Substitutions in an antibody Fv directed at a (2Fe-2S) ferredoxin domain

The target is a (2Fe-2S) ferredoxin domain-containing protein from Pseudomonadota.

Target sequence: MKGGATTIYVCMNTDCKSRGAQSVIDALQAHLEKSGKTEFKVEPYICFSACNSGPNVVVTDQRCWLSGVQPSDAKNIVRYLQGGPPVERLQGKNDPDLEEMIFSLIDAGLISD

Starting Fv, numbered sequentially along each chain: VH: QVQLVQSGAEVKKPGSSVKVSCKASGGTSEPIVISWVRQAPGQGLEWMGWIVISSGTTNYAQKFQGRVIITADESSNTAYMELNSLKSEDTAVYYCAKILYEKSPLTSGPYWSGFDIWGQGTMVTVSS VL: DIVLTQTPLSLPVSLGDQASISCRSSQSLLDFEGDNRLHWYLQKPGQSPKLLIYKGSDRYSGVPDRFSGSGSGTDFTLKISRVEAEDLGVYFCSQNYDPLKYTFGAGTKLELK

The two are predicted to dock like this:
Amino acid sequence: MKGGATTIYVCMNTDCKSRGAQSVIDALQAHLEKSGKTEFKVEPYICFSACNSGPNVVVTDQRCWLSGVQPSDAKNIVRYLQGGPPVERLQGKNDPDLEEMIFSLIDAGLISD
Amino acid sequence: QVQLVQSGAEVKKPGSSVKVSCKASGGTSEPIVISWVRQAPGQGLEWMGWIVISSGTTNYAQKFQGRVIITADESSNTAYMELNSLKSEDTAVYYCAKILYEKSPLTSGPYWSGFDIWGQGTMVTVSS
Amino acid sequence: DIVLTQTPLSLPVSLGDQASISCRSSQSLLDFEGDNRLHWYLQKPGQSPKLLIYKGSDRYSGVPDRFSGSGSGTDFTLKISRVEAEDLGVYFCSQNYDPLKYTFGAGTKLELK
């Protein structure tokens, strides 16, 4: 496990892949590379049980969950993670009980870290 | 190695509730996730839900949402499954099972796999 | 929900035969890391199920090497190279492609001719 960098997880289950999750990963990586932002890294993850709202982007350190993400959102997402304005279209899309369950599992080290 | 011991068989009337216990022993310091699976006589296996014993976090199969309540007592390392509004079709053996999860240097986090340790099963008979 | 279809439903054998049991999934169970989220169990008469194979082909601790799992994506096979009396019972496949949710196949009964 690497210390220091905040991980941006992108769900890569089959349903999320068909909704363009790989293109979201590529766009986030390209933006981070172009802007020289080494405090973030992008990793795929299998599933957060919310594929119907995909592509899903989860940032565990900030307890941030974004849904319906498109590649064109990459700049605004990174800006938000750095304290910029919320990306309102992408927030509040899931059952709050589901989000609470997933972050509880993350806190316990039972999924993603 | 973890062992799972369940409470004894129960005979219930329609409309009542049953609460089955599953005590885990012999485990390590790692969190234990207990799944509940039932099997009607002569039928297949049906996943009902799971619980993280340490936190009480649960997930339920959609079919059982609203009828099953899964709880845990961390101090006794015991999970419970309560099924309400019993019908004759709820007659089944109810198993608890531990979820196998793995950590690998090749993956980004723990993987949840199958159920590696099973309790002995609890027969619940619902008859009028 | 992901449906698992097992064939045959009943497989009569003689001791010493090779046996082959199929499990077909309604969608691919292969995750982005190359692991198949499919598992095999044996339930002997009057006993609880026991894990045989996880992730499509990995033998669980203590499982004899006459048991092997193969296949990927949607088509999976459990083979028993030489059936012994202790192998008789019902074999189930199970999946957790959404890693927090499980389903089972209907089972294949391995029985003496």

All structures and binding effects described here are computed predictions, not measurements.

The first variant combines VH S108L and VL Y97F, and is predicted to bind more strongly than the starting design. In CDR-H3, VH S108 only grazes target Y9, E43 and D113, and leucine finds no lasting partner. In CDR-L3, VL F97 still lies against target T14 but, lacking the hydroxyl, loses the hydrogen bonds to it. These contacts do not explain the gain. Both substitutions enter the running best.

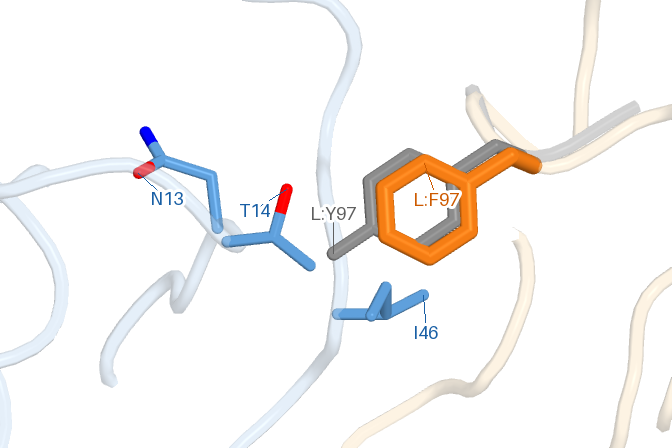
VL Y97F beside target N13, T14 and I46, with the old side chain gray, the new one orange and target residues blue. Dashes in these pictures mark polar contacts in a single prediction; the text counts only contacts that most of the models share.

With the reversion VH L108S, predicted binding deteriorates relative to the running best. Serine hydrogen-bonds to the backbone of target P44 and touches target Y45, yet ranks below a leucine with no persistent contact. Leucine is retained, although the contacts do not account for its advantage.

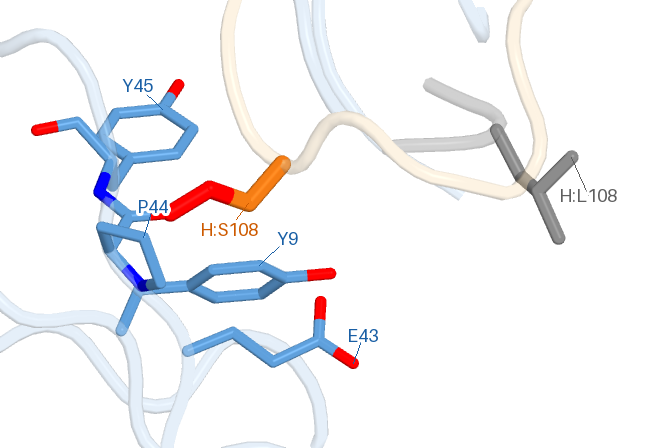
VH L108S near target Y9, E43, P44 and Y45, with the earlier binder superposed on the new pose.

Grafting VL R37V onto the running best greatly loosens its modelled grip on the target. This CDR-L1 arginine only brushes target I46, but with valine the Fv cannot be placed reliably. The long, charged side chain may support the neighbouring loops in a way that a short, branched one cannot.

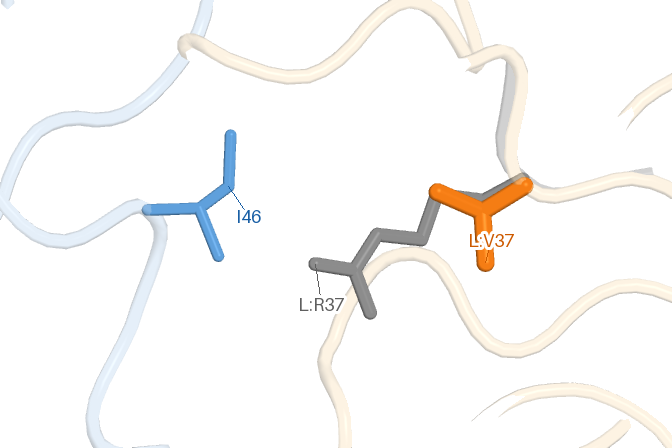
VL R37V near target I46, with the variant superposed on the earlier pose.

The VH T57Y, VH Y101L double mutant is expected to bind far less avidly than the running best. VH T57 in CDR-H2 rests on the target helix at M101, S104 and L105, while VH Y101 in CDR-H3 meets target L110. The variant has no dependable binding mode. Crowding at the helix or loss of aromatic packing could each be responsible.

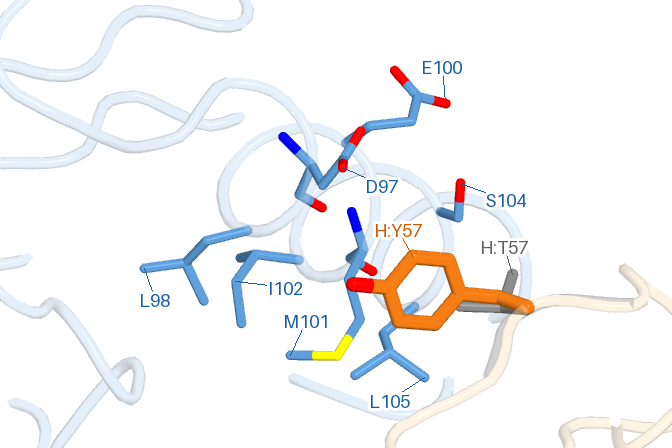
VH T57Y near target M101, S104 and L105, with the variant superposed on the earlier pose.

Should the binder carry VL L100F, its affinity is predicted to fall. The CDR-L3 leucine contacts target L105, whereas phenylalanine also reaches target M101, I102 and I111. Wider hydrophobic contact does not pay here, perhaps because the surrounding residues accommodate the ring poorly. The running best is unchanged.

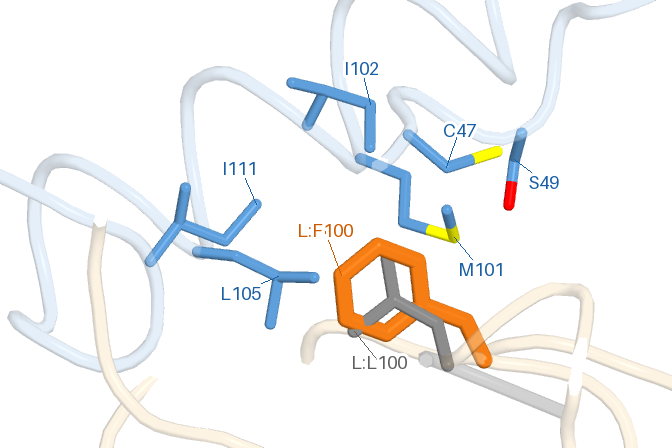
VL L100F among target M101, I102, L105 and I111.

VH N59A may render the binder much less potent at binding than the running best, according to the prediction. The CDR-H2 asparagine lies against target M101, and the alanine variant has no well-defined placement. Truncation probably removes that packing, along with any support the amide gives the loop.

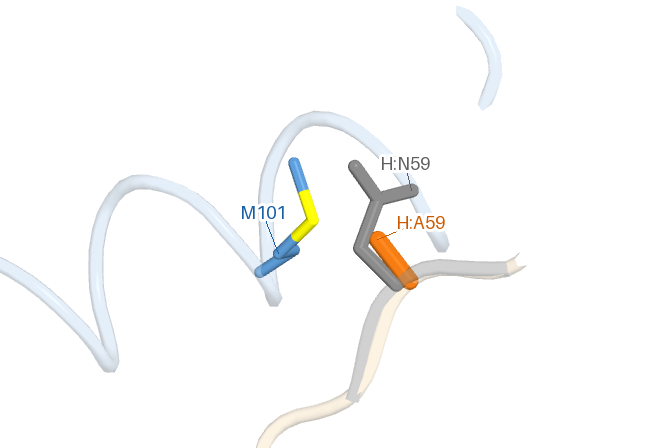
VH N59A near target M101, with the variant superposed on the earlier pose.

The next variant carries VH V33G and is computed to bind far more weakly than the running best. This CDR-H1 valine is among the side chains gathered around target L110, and no reliable complex emerges without it. Glycine would be expected to leave a gap beside the leucine and make the backbone more flexible.

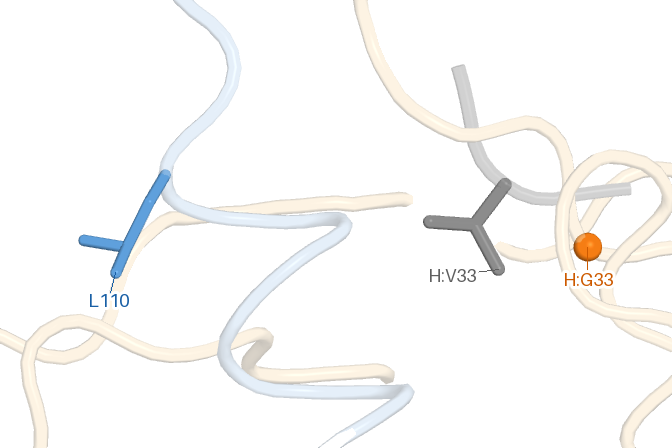
VH V33G beside target L110.

For VH T57F, predicted binding deteriorates sharply relative to the running best. The threonine's fit against target M101, S104 and L105 gives way to an uncertain binding mode. An aromatic ring here is thus damaging on its own, and together with the tyrosine variant this suggests little room against the helix.

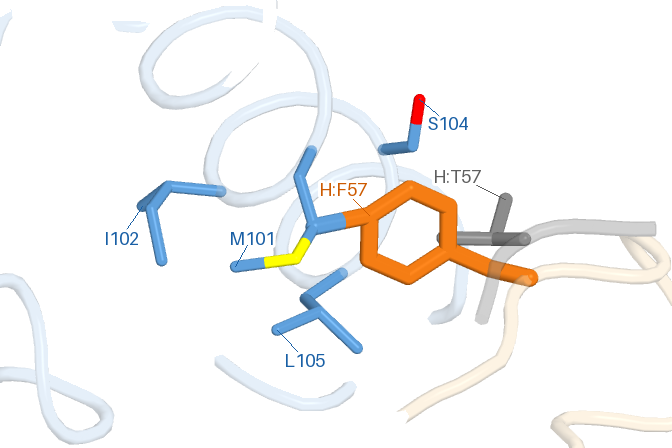
VH T57F beside target M101, I102, S104 and L105.

Grafting VH P110Y onto the running best loosens its predicted grip. The CDR-H3 proline touches target L110 and I111, while tyrosine keeps only the former. VH W112 gains packing against target L110, apparently too little to offset the lost contact or the loss of proline's rigidity. The running best remains the first variant.

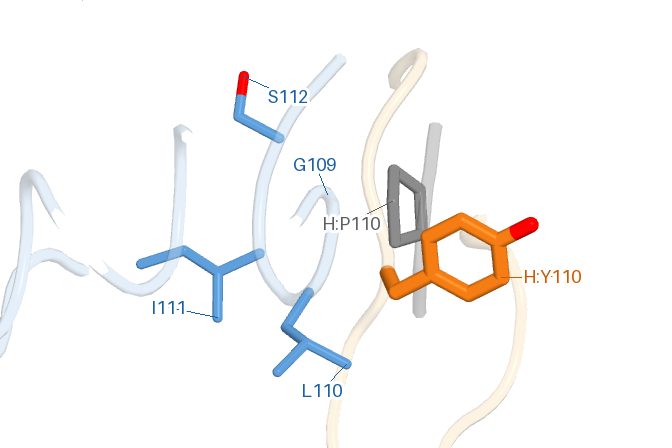
VH P110Y beside target G109, L110, I111 and S112.

The mutant combining VH G109A, VH P110F, VL F97Y and VL L100F is expected to bind more avidly than the running best. VH G109 only skims target S112, whereas alanine rests against target Y45. VH F110 keeps proline's contacts with target L110 and I111, adds target S112, and uses its backbone to hydrogen-bond with target Y45 and the backbone of target I111. VL Y97 regains a hydrogen bond to the backbone of target T14, and VL F100 again spans target M101, I102, L105 and I111.

Elsewhere in CDR-H3, VH K103 forms a salt bridge with target D113, VH T107 meets target P44, and VH Y111 reaches target Y45. The loop appears to settle more closely onto the target. No single substitution can be credited, particularly as VL L100F alone is unfavorable. All four are carried forward.

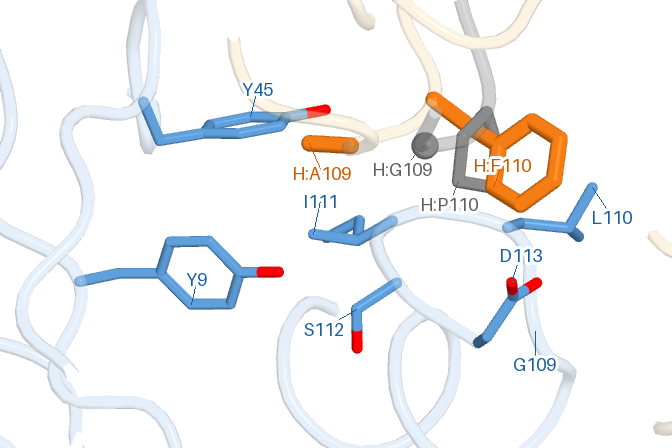
VH P110F and VH G109A near target Y9, Y45 and the G109 to D113 segment.

Should the binder carry VH T107Y and VH Y111N, its predicted affinity will fall steeply from that of the running best. VH position 107 exchanges target P44 for E43. VH Y111 lies on target Y45 and I46, but asparagine only grazes target L110, I111 and S112. The Fv shifts, bringing VH L108 against target Y9, Y45 and F48, while the salt bridge and the links from VH A109 and F110 to target Y45 disappear. Either substitution could cause the shift, and neither is kept.

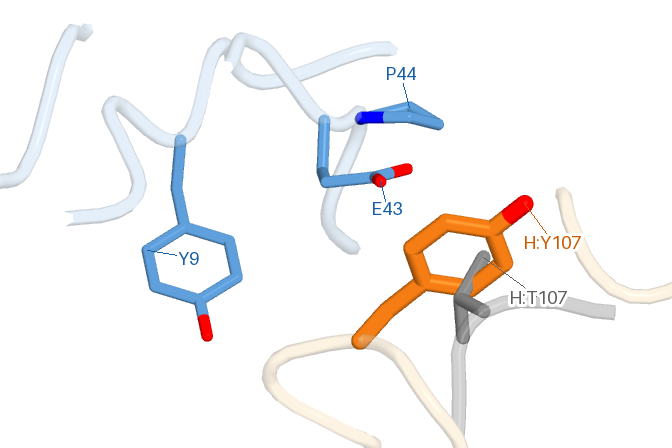
VH T107Y near target Y9, E43 and P44.

VH T58G with VL F32V is predicted to render the binder much less potent at binding than the running best. VH position 58 in CDR-H2 stays at the margin of target M101. In CDR-L1, VL F32 covers target M12, P44, Y45 and I46, of which valine retains only M12 and I46. VH T107 also loses target P44. The missing ring is a plausible cause, although glycine may also destabilize CDR-H2.

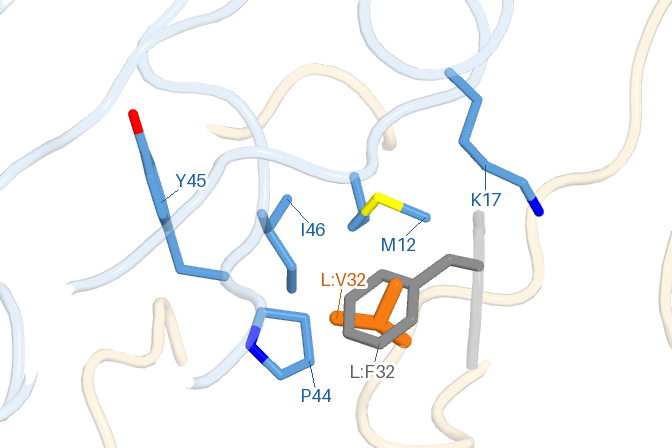
VL F32V beside target M12, P44, Y45 and I46.

A variant with VH F110Y and VL F100L is computed to bind far more weakly than the running best. VH Y110 preserves the phenylalanine's interactions and adds a hydrogen bond to target D113. VL L100 retreats to target L105, uncovering target M101, I102 and I111, and VH T107 loses target P44. Reduced hydrophobic burial or the cost of desolvating the hydroxyl may outweigh the new bond, but the two cannot be separated.

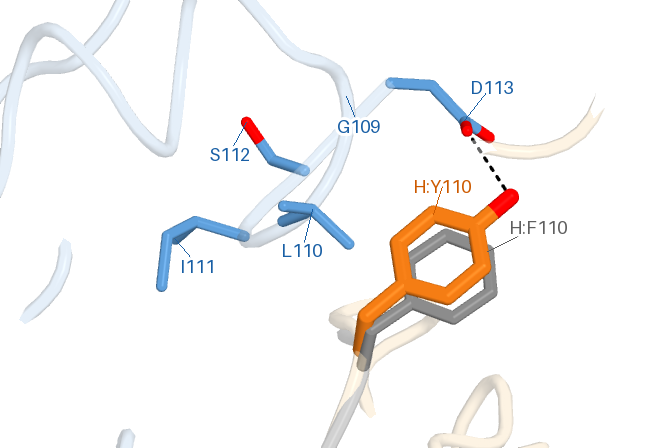
VH F110Y beside target L110, I111, S112 and D113.

When VH L108S is made in the current running best, predicted binding improves. Leucine has no stable partner, whereas serine hydrogen-bonds to target K41 and E43, and its backbone bonds to target E43 and the backbone of target D113. VH T107 gains packing against target E43, as do VH K103 and F110 against target D113. Since the same substitution is unfavorable earlier, the remodelled loop probably now positions the hydroxyl toward these charged strand residues. The serine is kept.

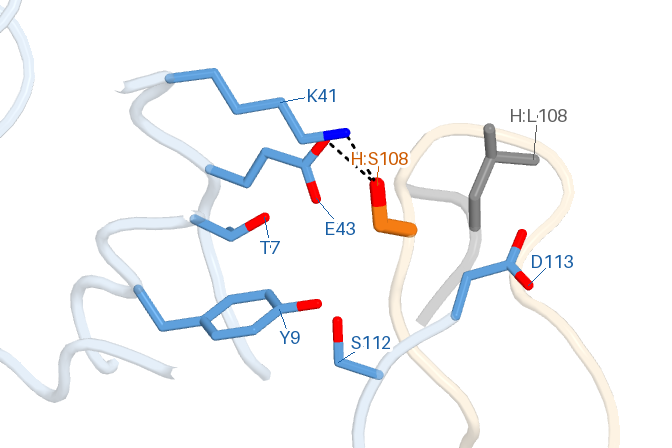
VH L108S near target Y9, K41, E43 and D113.

This variant is the best overall and is predicted to bind far better than the starting design, with a confidently modelled interface. Both initial substitutions have reverted, leaving VH G109A, VH P110F and VL L100F as the net changes.

Final Fv: VH: QVQLVQSGAEVKKPGSSVKVSCKASGGTSEPIVISWVRQAPGQGLEWMGWIVISSGTTNYAQKFQGRVIITADESSNTAYMELNSLKSEDTAVYYCAKILYEKSPLTSAFYWSGFDIWGQGTMVTVSS VL: DIVLTQTPLSLPVSLGDQASISCRSSQSLLDFEGDNRLHWYLQKPGQSPKLLIYKGSDRYSGVPDRFSGSGSGTDFTLKISRVEAEDLGVYFCSQNYDPFKYTFGAGTKLELK

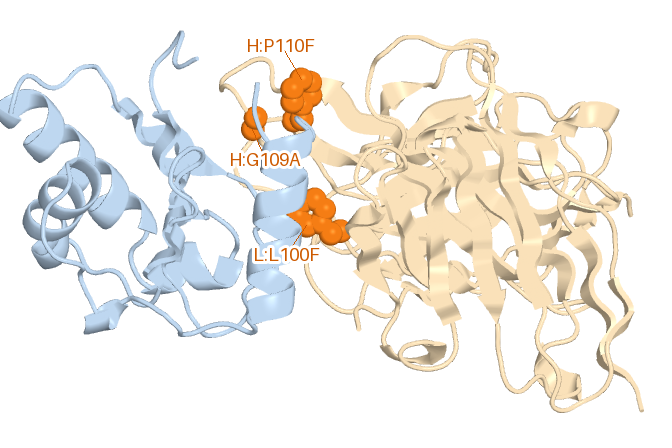
The final complex, with the target pale blue, the binder pale orange and side chains that differ from the start as orange spheres.

The predictions favor a binder that covers the target's hydrophobic helix face and C-terminal tail. Target L110 is met by nonpolar and aromatic side chains at VH P31, V33, V52, Y101 and W112. The helix around target M101 and L105 takes the rings of VH W50 and VL F100 alongside the compact, polar VH T57 and N59. Target Y45 and I46 are covered by the aromatic VL F32 and VH Y111, while VL Y97 and D98 supply hydrogen bonds to target T14 and S49. VH A109, VH F110 and VL F100 are favored as a set, and in that setting a small hydroxyl at VH 108 suits target K41 and E43.

The predictions disfavor aromatic residues at VH 57 and truncation of VH V33, VH N59 or even the peripheral VL R37. Both variants with tyrosine at VH 110 fare worse. Replacing the rings of VH Y101, VH Y111 or VL F32 also looks unfavorable, though that evidence comes only from paired substitutions. Added contacts alone do not ensure better predicted binding, since the same side chain can help or hinder depending on its neighbours.